# Shaping a minibinder for a bacterial dUTP diphosphatase

The target is dUTP diphosphatase from a Clostridiales bacterium, an enzyme that hydrolyses dUTP to dUMP. The site is a patch of strands and neighbouring loops.

Target sequence: MRKFEVVKNEFLKYGVDPKDLKKPYRATKHAVCYDCFSPIDITIAPESTELVFINFKAYCNSDEGYILASTSGLGKKGIILANGIGIIESDYADNETNDGNIGFLLHNLNKTPYEVKAGDKIGQIFFFKFLTVDDDVESQTIRKGGFGSTDKK

Starting binder, 91 residues: GEEEARRKRADELFVEAQPKKTALYKAAAEGVPAKELKPMARELFKVYREERRLGREDNPERNAHLRQNEELAEQLVEQRAAEDAAEAAAQ

Here is the predicted structure of the unmutated complex.
Amino acid sequence: MRKFEVVKNEFLKYGVDPKDLKKPYRATKHAVCYDCFSPIDITIAPESTELVFINFKAYCNSDEGYILASTSGLGKKGIILANGIGIIESDYADNETNDGNIGFLLHNLNKTPYEVKAGDKIGQIFFFKFLTVDDDVESQTIRKGGFGSTDKK
Amino acid sequence: GEEEARRKRADELFVEAQPKKTALYKAAAEGVPAKELKPMARELFKVYREERRLGREDNPERNAHLRQNEELAEQLVEQRAAEDAAEAAAQ
Repeated sequence: MRKFEVVKNEFLKYGVDPKDLKKPYRATKHAVCYDCFSPIDITIAPESTELVFINFKAYCNSDEGYILASTSGLGKKGIILANGIGIIESDYADNETNDGNIGFLLHNLNKTPYEVKAGDKIGQIFFFKFLTVDDDVESQTIRKGGFGSTDKK
Repeated sequence: GEEEARRKRADELFVEAQPKKTALYKAAAEGVPAKELKPMARELFKVYREERRLGREDNPERNAHLRQNEELAEQLVEQRAAEDAAEAAAQ
């Protein structure tokens, strides 16, 4: 089962009304990606990075994940994802630290500020199935938190 | 709980900072003199300072990010001040 859902109120960012949030959606019939939108106005200083949450989480099956990617429109404006892409596992949803709130780590390559307006596209998401090697050994580690929670494994 | 309240307050300060940040960068781009940019920057820095105060001391990435934003704004004002001085000398 795959779906987008607003994060729990406890983890809602920016004090916005959930009814005003734009749900990720595919812009055309054959689009691969779901467009994602900023909930608020944010200024990204020149040559700096801002993490922008969309206030949605995504559910997918345990043999699936999703990728956070930039868009060609943002790239033309000098805005990239600082980490290139985000690769998100199914157990990110409902995690204890941020409920699976999806965030885009936007970096402004320009020497001038970049203004993100509420409702602007800030990235896109596509889902994928992944494979494992034939002699895979399943880890017993269970995810507890959000960003970076498994880095020390 | 206390942790949730701290997160919500820090989030409110983040939101409060955005229009101040926007106004500062727009004023600089429009050529507003440094003497007028300085009080705008000071108001923004008050918000950043309070936001850092609410952060846990063991969250160095967030505090470093806030400090970087402050440094970028300081550099913006300093550059405008240098341009003001050059313009005055050229009168």

The binder's first helix runs from the target loop around K13 and Y14, past I42 and T43, to A45 and P46. Its third helix meets target T49 and E50. All structures and binding outcomes here are computed rather than measured. Each design makes replacements in the best design so far and is compared with it.

## 1. Positions 15 and 21

Do V to M at position 15 and K to S at position 21 leave binding unchanged? No, predicted binding falls sharply, and the starting design stays.

In the first helix, V15 rests against target Y14, while K21 hydrogen-bonds to the backbone of target T43 and forms a salt bridge with target E50. Short, neutral serine probably cannot stand in for lysine, but the variant has no reliable pose, and neither replacement can be blamed alone.

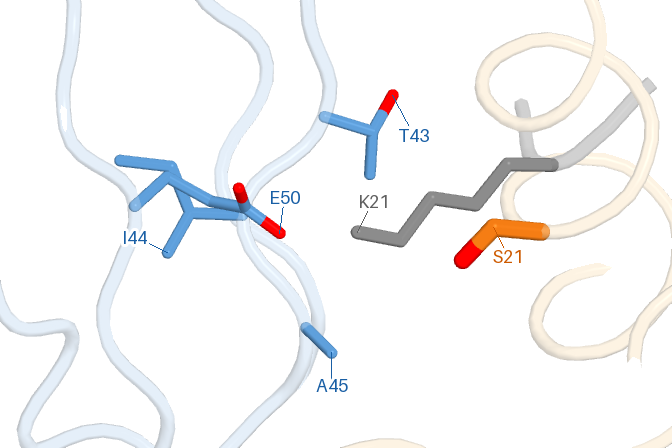
K to S at position 21, with the old side chain gray, the new one orange, and target T43, I44, A45 and E50 blue. Here and below, any dashes link polar atoms that lie close in one sampled model; the text follows the consensus of the predictions, so the two can differ.

## 2. Positions 14 and 21

Are F to R at position 14 and K to H at position 21 tolerated without loss of affinity? No, much of the predicted affinity is lost, and both are dropped.

Binder F14 lies against target Y14 and I42, a hydrophobic surface likely to disfavor arginine. Histidine at 21 is shorter than lysine and mostly uncharged. Either could matter, and no dependable pose emerges to distinguish them.

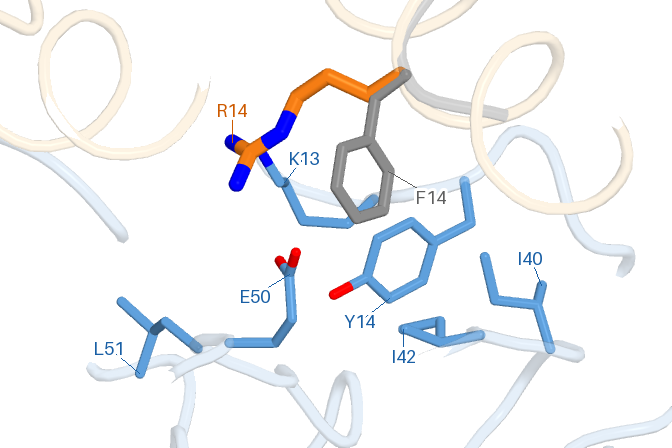
F to R at position 14, laid onto the earlier pose near target Y14, I40 and I42.

## 3. Positions 15 and 18

Would V to F at position 15 and Q to N at position 18 hurt the binder's grip? No, binding is predicted to hold about steady, and the starting design stays.

Binder F15 keeps target Y14 and reaches I40. Binder N18, like glutamine, touches target I42 and hydrogen-bonds to the T43 backbone. The pose shifts, trading contacts along the target loop from N9 to G15, so gains and losses may cancel.

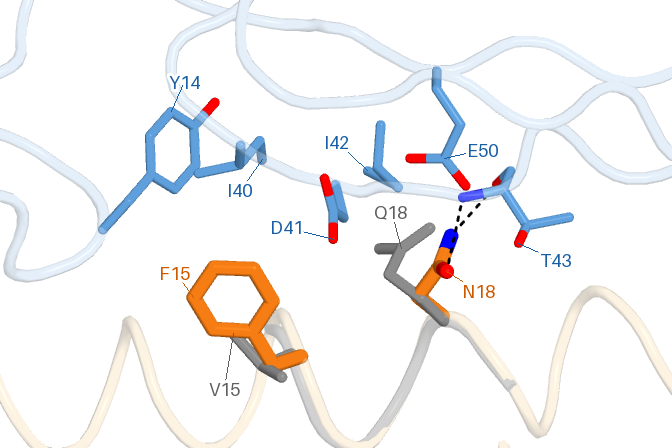
Q to N at position 18 and V to F at position 15 near target Y14, I40, I42 and T43, with the old binder laid onto the new pose.

## 4. Position 21

Is binding impaired by K to L at position 21? Yes, modelled binding is severely impaired, so lysine stays.

Leucine still touches target T43 but loses the backbone hydrogen bond and the salt bridge to target E50. Binder R62 now pairs with E50, without making up the loss. The charged tip of lysine appears to be what counts.

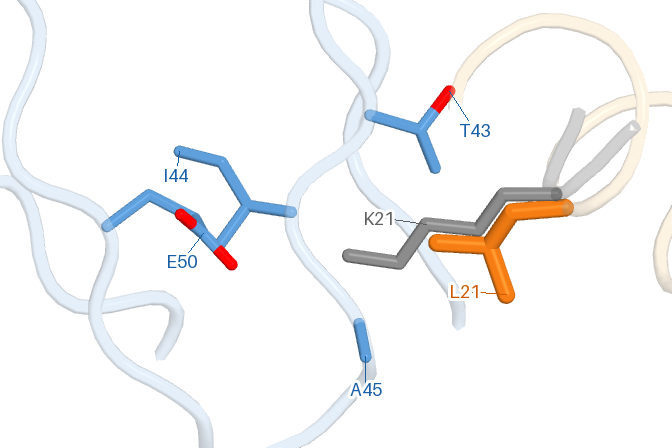
K to L at position 21 beside target T43 and E50.

## 5. Positions 11 and 25

Do D to V at position 11 and Y to W at position 25 leave binding unchanged? No, computed binding drops steeply, and neither is kept.

In the first helix, D11 pairs with target K13 and hydrogen-bonds to the Y14 backbone, while binder Y25 covers target A45, P46 and P113. Valine's side chain cannot make those polar bonds, and tryptophan may be too bulky. Without a trustworthy pose, the cause stays open.

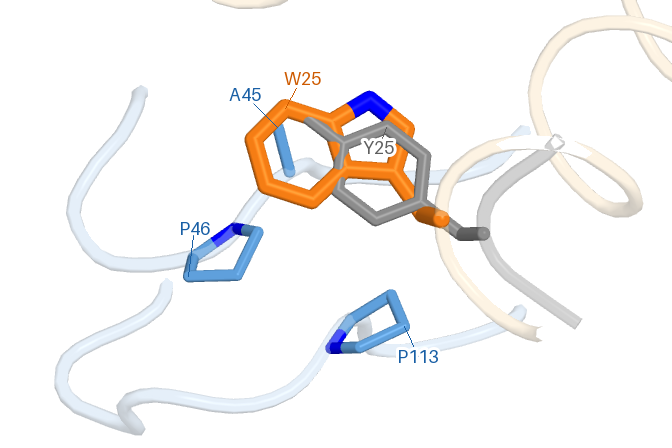
Y to W at position 25 beside target A45, P46 and P113.

## 6. Positions 18 and 25

Are Q to Y at position 18 and Y to F at position 25 tolerated? No, a large loss of affinity is predicted, and both are discarded.

A ring at 18 may crowd target I42 and forfeit the bond to the T43 backbone, while phenylalanine at 25 removes a hydroxyl. The variant cannot be placed reliably, and the effects are not separated.

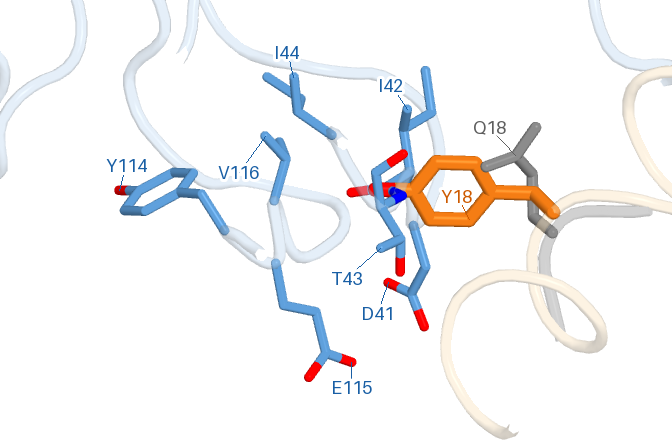
Q to Y at position 18, laid onto the earlier pose near target I42, T43 and E115.

## 7. Positions 39 and 65

Would P to K at position 39 and H to R at position 65 hurt the grip? No, they are predicted to improve it, giving a new best design so far.

Position 39, in the second helix, has no lasting target contact either way, though removing proline may steady the helix. In the third helix, H65 hydrogen-bonds to target E50 and the T49 backbone, whereas arginine only grazes these, L51 and L105. The contacts do not explain the gain.

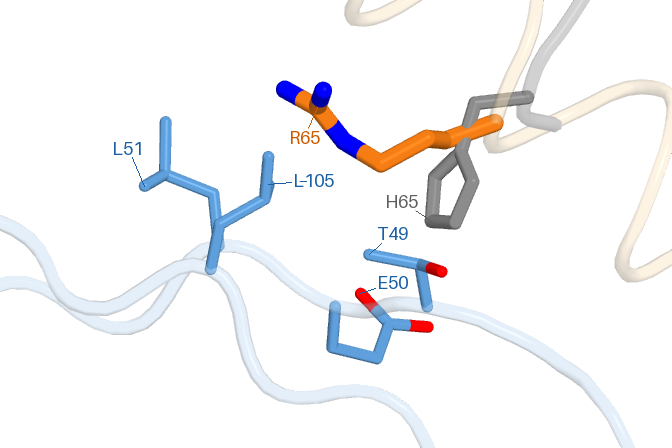
H to R at position 65 near target T49, E50, L51 and L105.

## 8. Position 21 alongside R65

With binder K39 and R65 in place, is binding impaired by K to L at position 21? Yes, predicted binding is impaired again, and K21 stays.

Leucine once more gives up the polar bonds to target T43 and E50. Binder R65 gains a salt bridge to E50, but binder N69 loses its hydrogen bond there. A positive charge elsewhere seems an incomplete substitute.

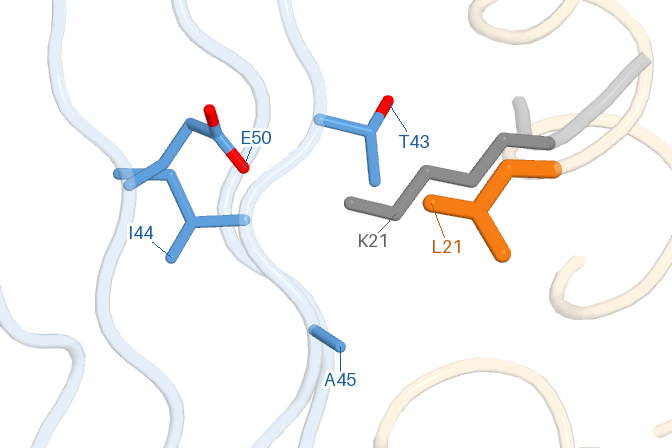
K to L at position 21 near target T43, I44, A45 and E50.

## 9. Position 55

Does G to T at position 55 leave binding unchanged? No, predicted binding goes up, and T55 is carried forward.

Neither residue makes a steady target contact from this spot in the second helix. Elsewhere, binder D11 settles against target Y14 and binder F14 against target I40, although binder R62 nears the like-charged target K13. Replacing flexible glycine may help indirectly by firming the fold.

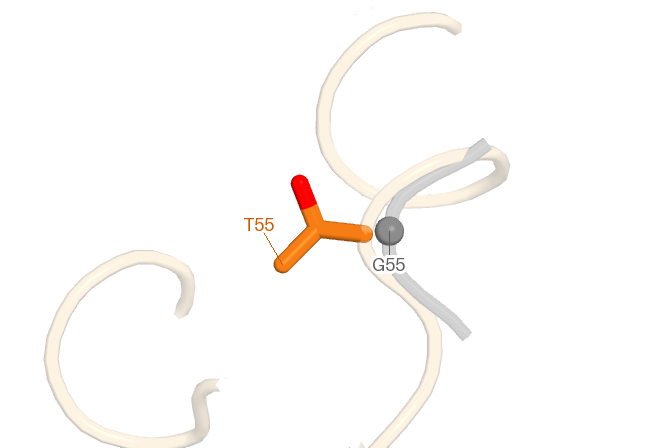
G to T at position 55, with no target residue close enough to draw.

## 10. Positions 4 and 11

Are E to T at position 4 and D to G at position 11 tolerated? No, computed affinity falls greatly, and neither is kept.

Threonine, early in the first helix, removes a negative charge beside target E10. Glycine, however, loses aspartate's bonds to target K13 and Y14, and binder K8 loses its hydrogen bonds to the same loop. Glycine, which may also loosen the helix, is the likelier cause but is not tested alone.

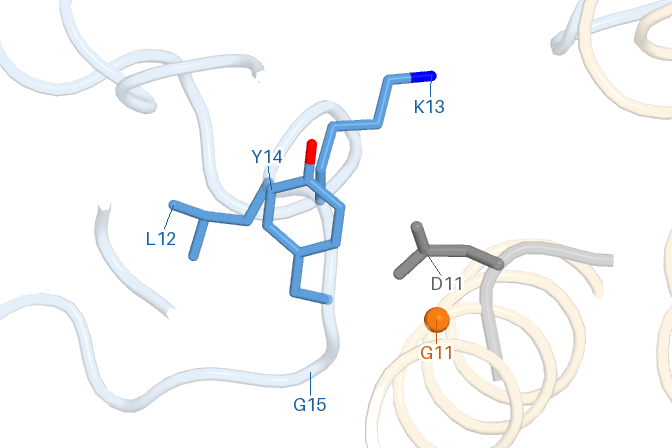
D to G at position 11 beside target L12, K13, Y14 and G15.

## 11. Position 68

Would Q to N at position 68 hurt the grip? No, binding is expected to stay about level, and Q68 remains.

From the third helix, glutamine leans on target S48, which the shorter asparagine merely brushes. The salt bridge from binder D11 to target K13 also disappears, suggesting that neither contact is decisive.

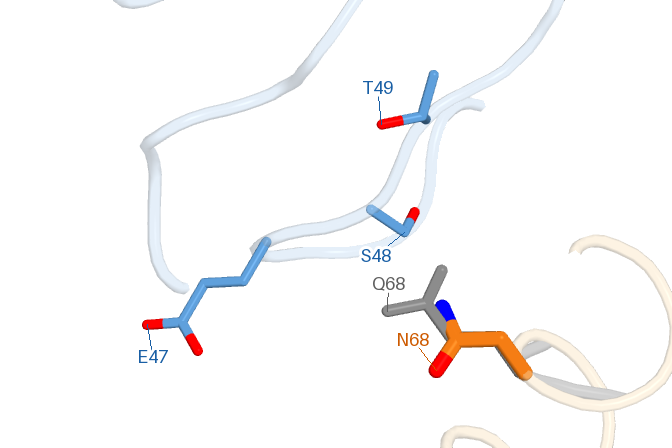
Q to N at position 68 near target E47, S48 and T49.

## 12. Positions 15 and 25

Is binding impaired by V to Y at position 15 and Y to A at position 25? Yes, heavily so in the prediction, and both are dropped.

Alanine probably leaves target A45, P46 and P113 uncovered, while tyrosine adds bulk beside target Y14. Design 3 accommodates a ring at 15, which points toward position 25, but no credible pose is available to check this.

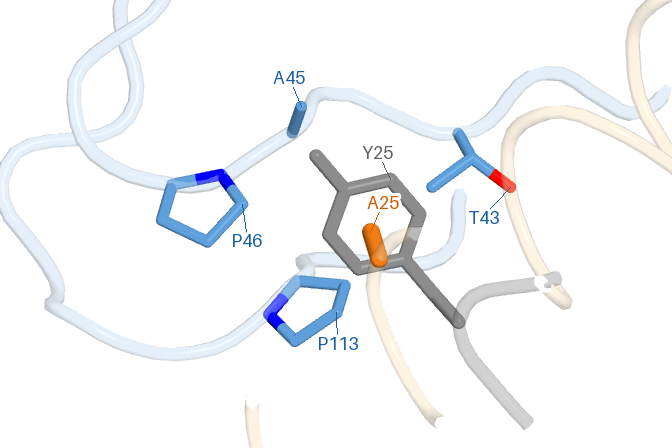
Y to A at position 25 beside target A45, P46 and P113.

## 13. Positions 4 and 72

Do E to A at position 4 and L to I at position 72 leave binding unchanged? No, modelled binding rises, and both are carried forward.

Alanine removes the like charge near target E10. In the third helix, leucine only skims target A45, P46 and S48, while isoleucine sits against A45 and P46. Less repulsion, closer packing or both may outweigh binder K8's lost contacts with target N9, E10 and L12.

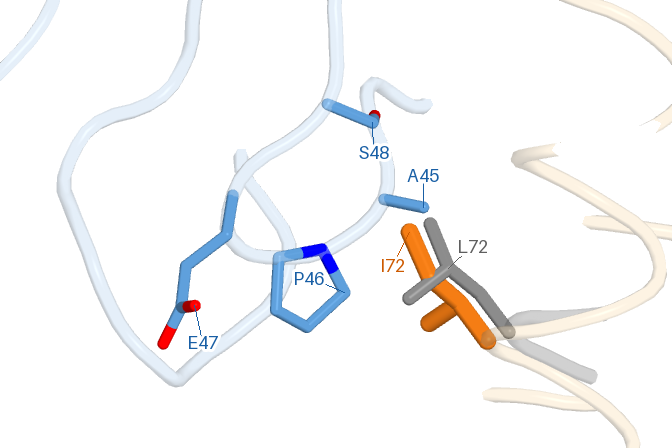
L to I at position 72 near target A45, P46 and S48.

## 14. Positions 61 and 65

Are E to N at position 61 and R to Q at position 65 tolerated? No, predicted affinity declines, and neither is kept.

Position 61, in the third helix, has no steady target contact before or after. Binder R65 by now rests on target T49, whereas glutamine makes only glancing contact with T49 and L105. That may explain the decline, despite a new salt bridge from binder R62 to target E50, but position 61 could contribute.

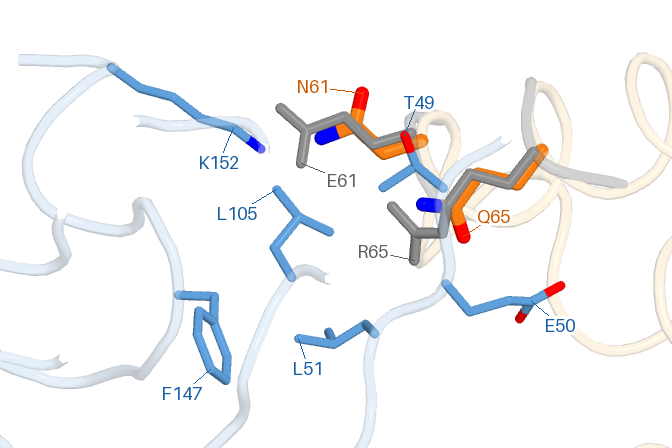
R to Q at position 65 and E to N at position 61, with target T49, E50, L51 and L105.

## 15. Positions 22 and 68

Would T to Y at position 22 and Q to N at position 68 hurt the grip? Yes, they are predicted to weaken it greatly, and both are discarded.

In the first helix, tyrosine trades threonine's hydrogen bond to target T43 for contact with T43, P113 and E115. Asparagine loses glutamine's hold on target S48 and the E47 backbone. The pose shifts, breaking binder D11's hydrogen bond and V15's contact with target Y14. Since N68 alone changes little in design 11, the bulky tyrosine is the likelier cause.

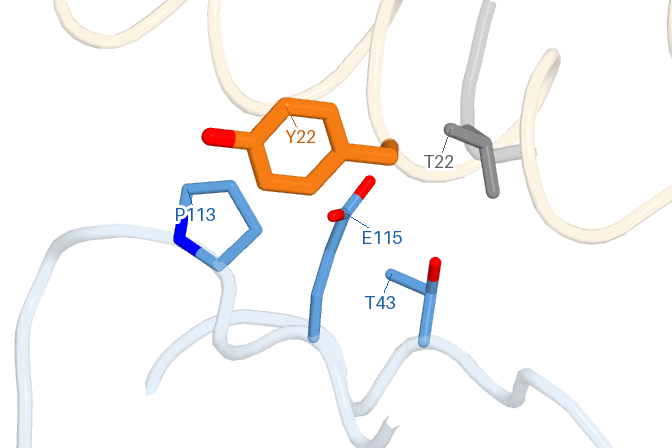
T to Y at position 22 near target T43, P113 and E115.

## What this target wants

The overall best is design 13, predicted to bind far better than the start. It carries E to A at position 4, P to K at 39, G to T at 55, H to R at 65 and L to I at 72.

Final sequence: GEEAARRKRADELFVEAQPKKTALYKAAAEGVPAKELKKMARELFKVYREERRLTREDNPERNARLRQNEEIAEQLVEQRAAEDAAEAAAQ

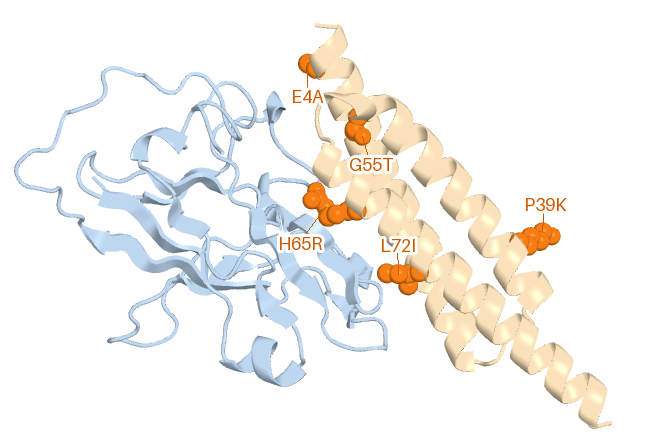
The final complex, with the target pale blue, the binder pale orange and side chains that differ from the start as orange spheres.

The predictions favor a polar centre on the binder. Lysine at 21, linking the target's T43 backbone to E50, has the clearest support. Around it, an amide at 18 and the small T22 hydrogen-bond to target T43, and N69 to target E50. Hydrophobic contacts flank this centre: binder F14 and V15 cover the target's Y14 and I42 patch, while binder Y25 and I72 cover A45 and P46. Binder D11 holds the target's Y14 backbone, and binder R65 and Q68 line the strand from E47 to T49.

The predictions also favor threonine over glycine at 55 and, less certainly, alanine at 4 and no proline at 39. They disfavor leucine at 21. From paired replacements only, they also argue against large rings at 18 or 22, arginine at 14, and giving up D11, Y25 or R65.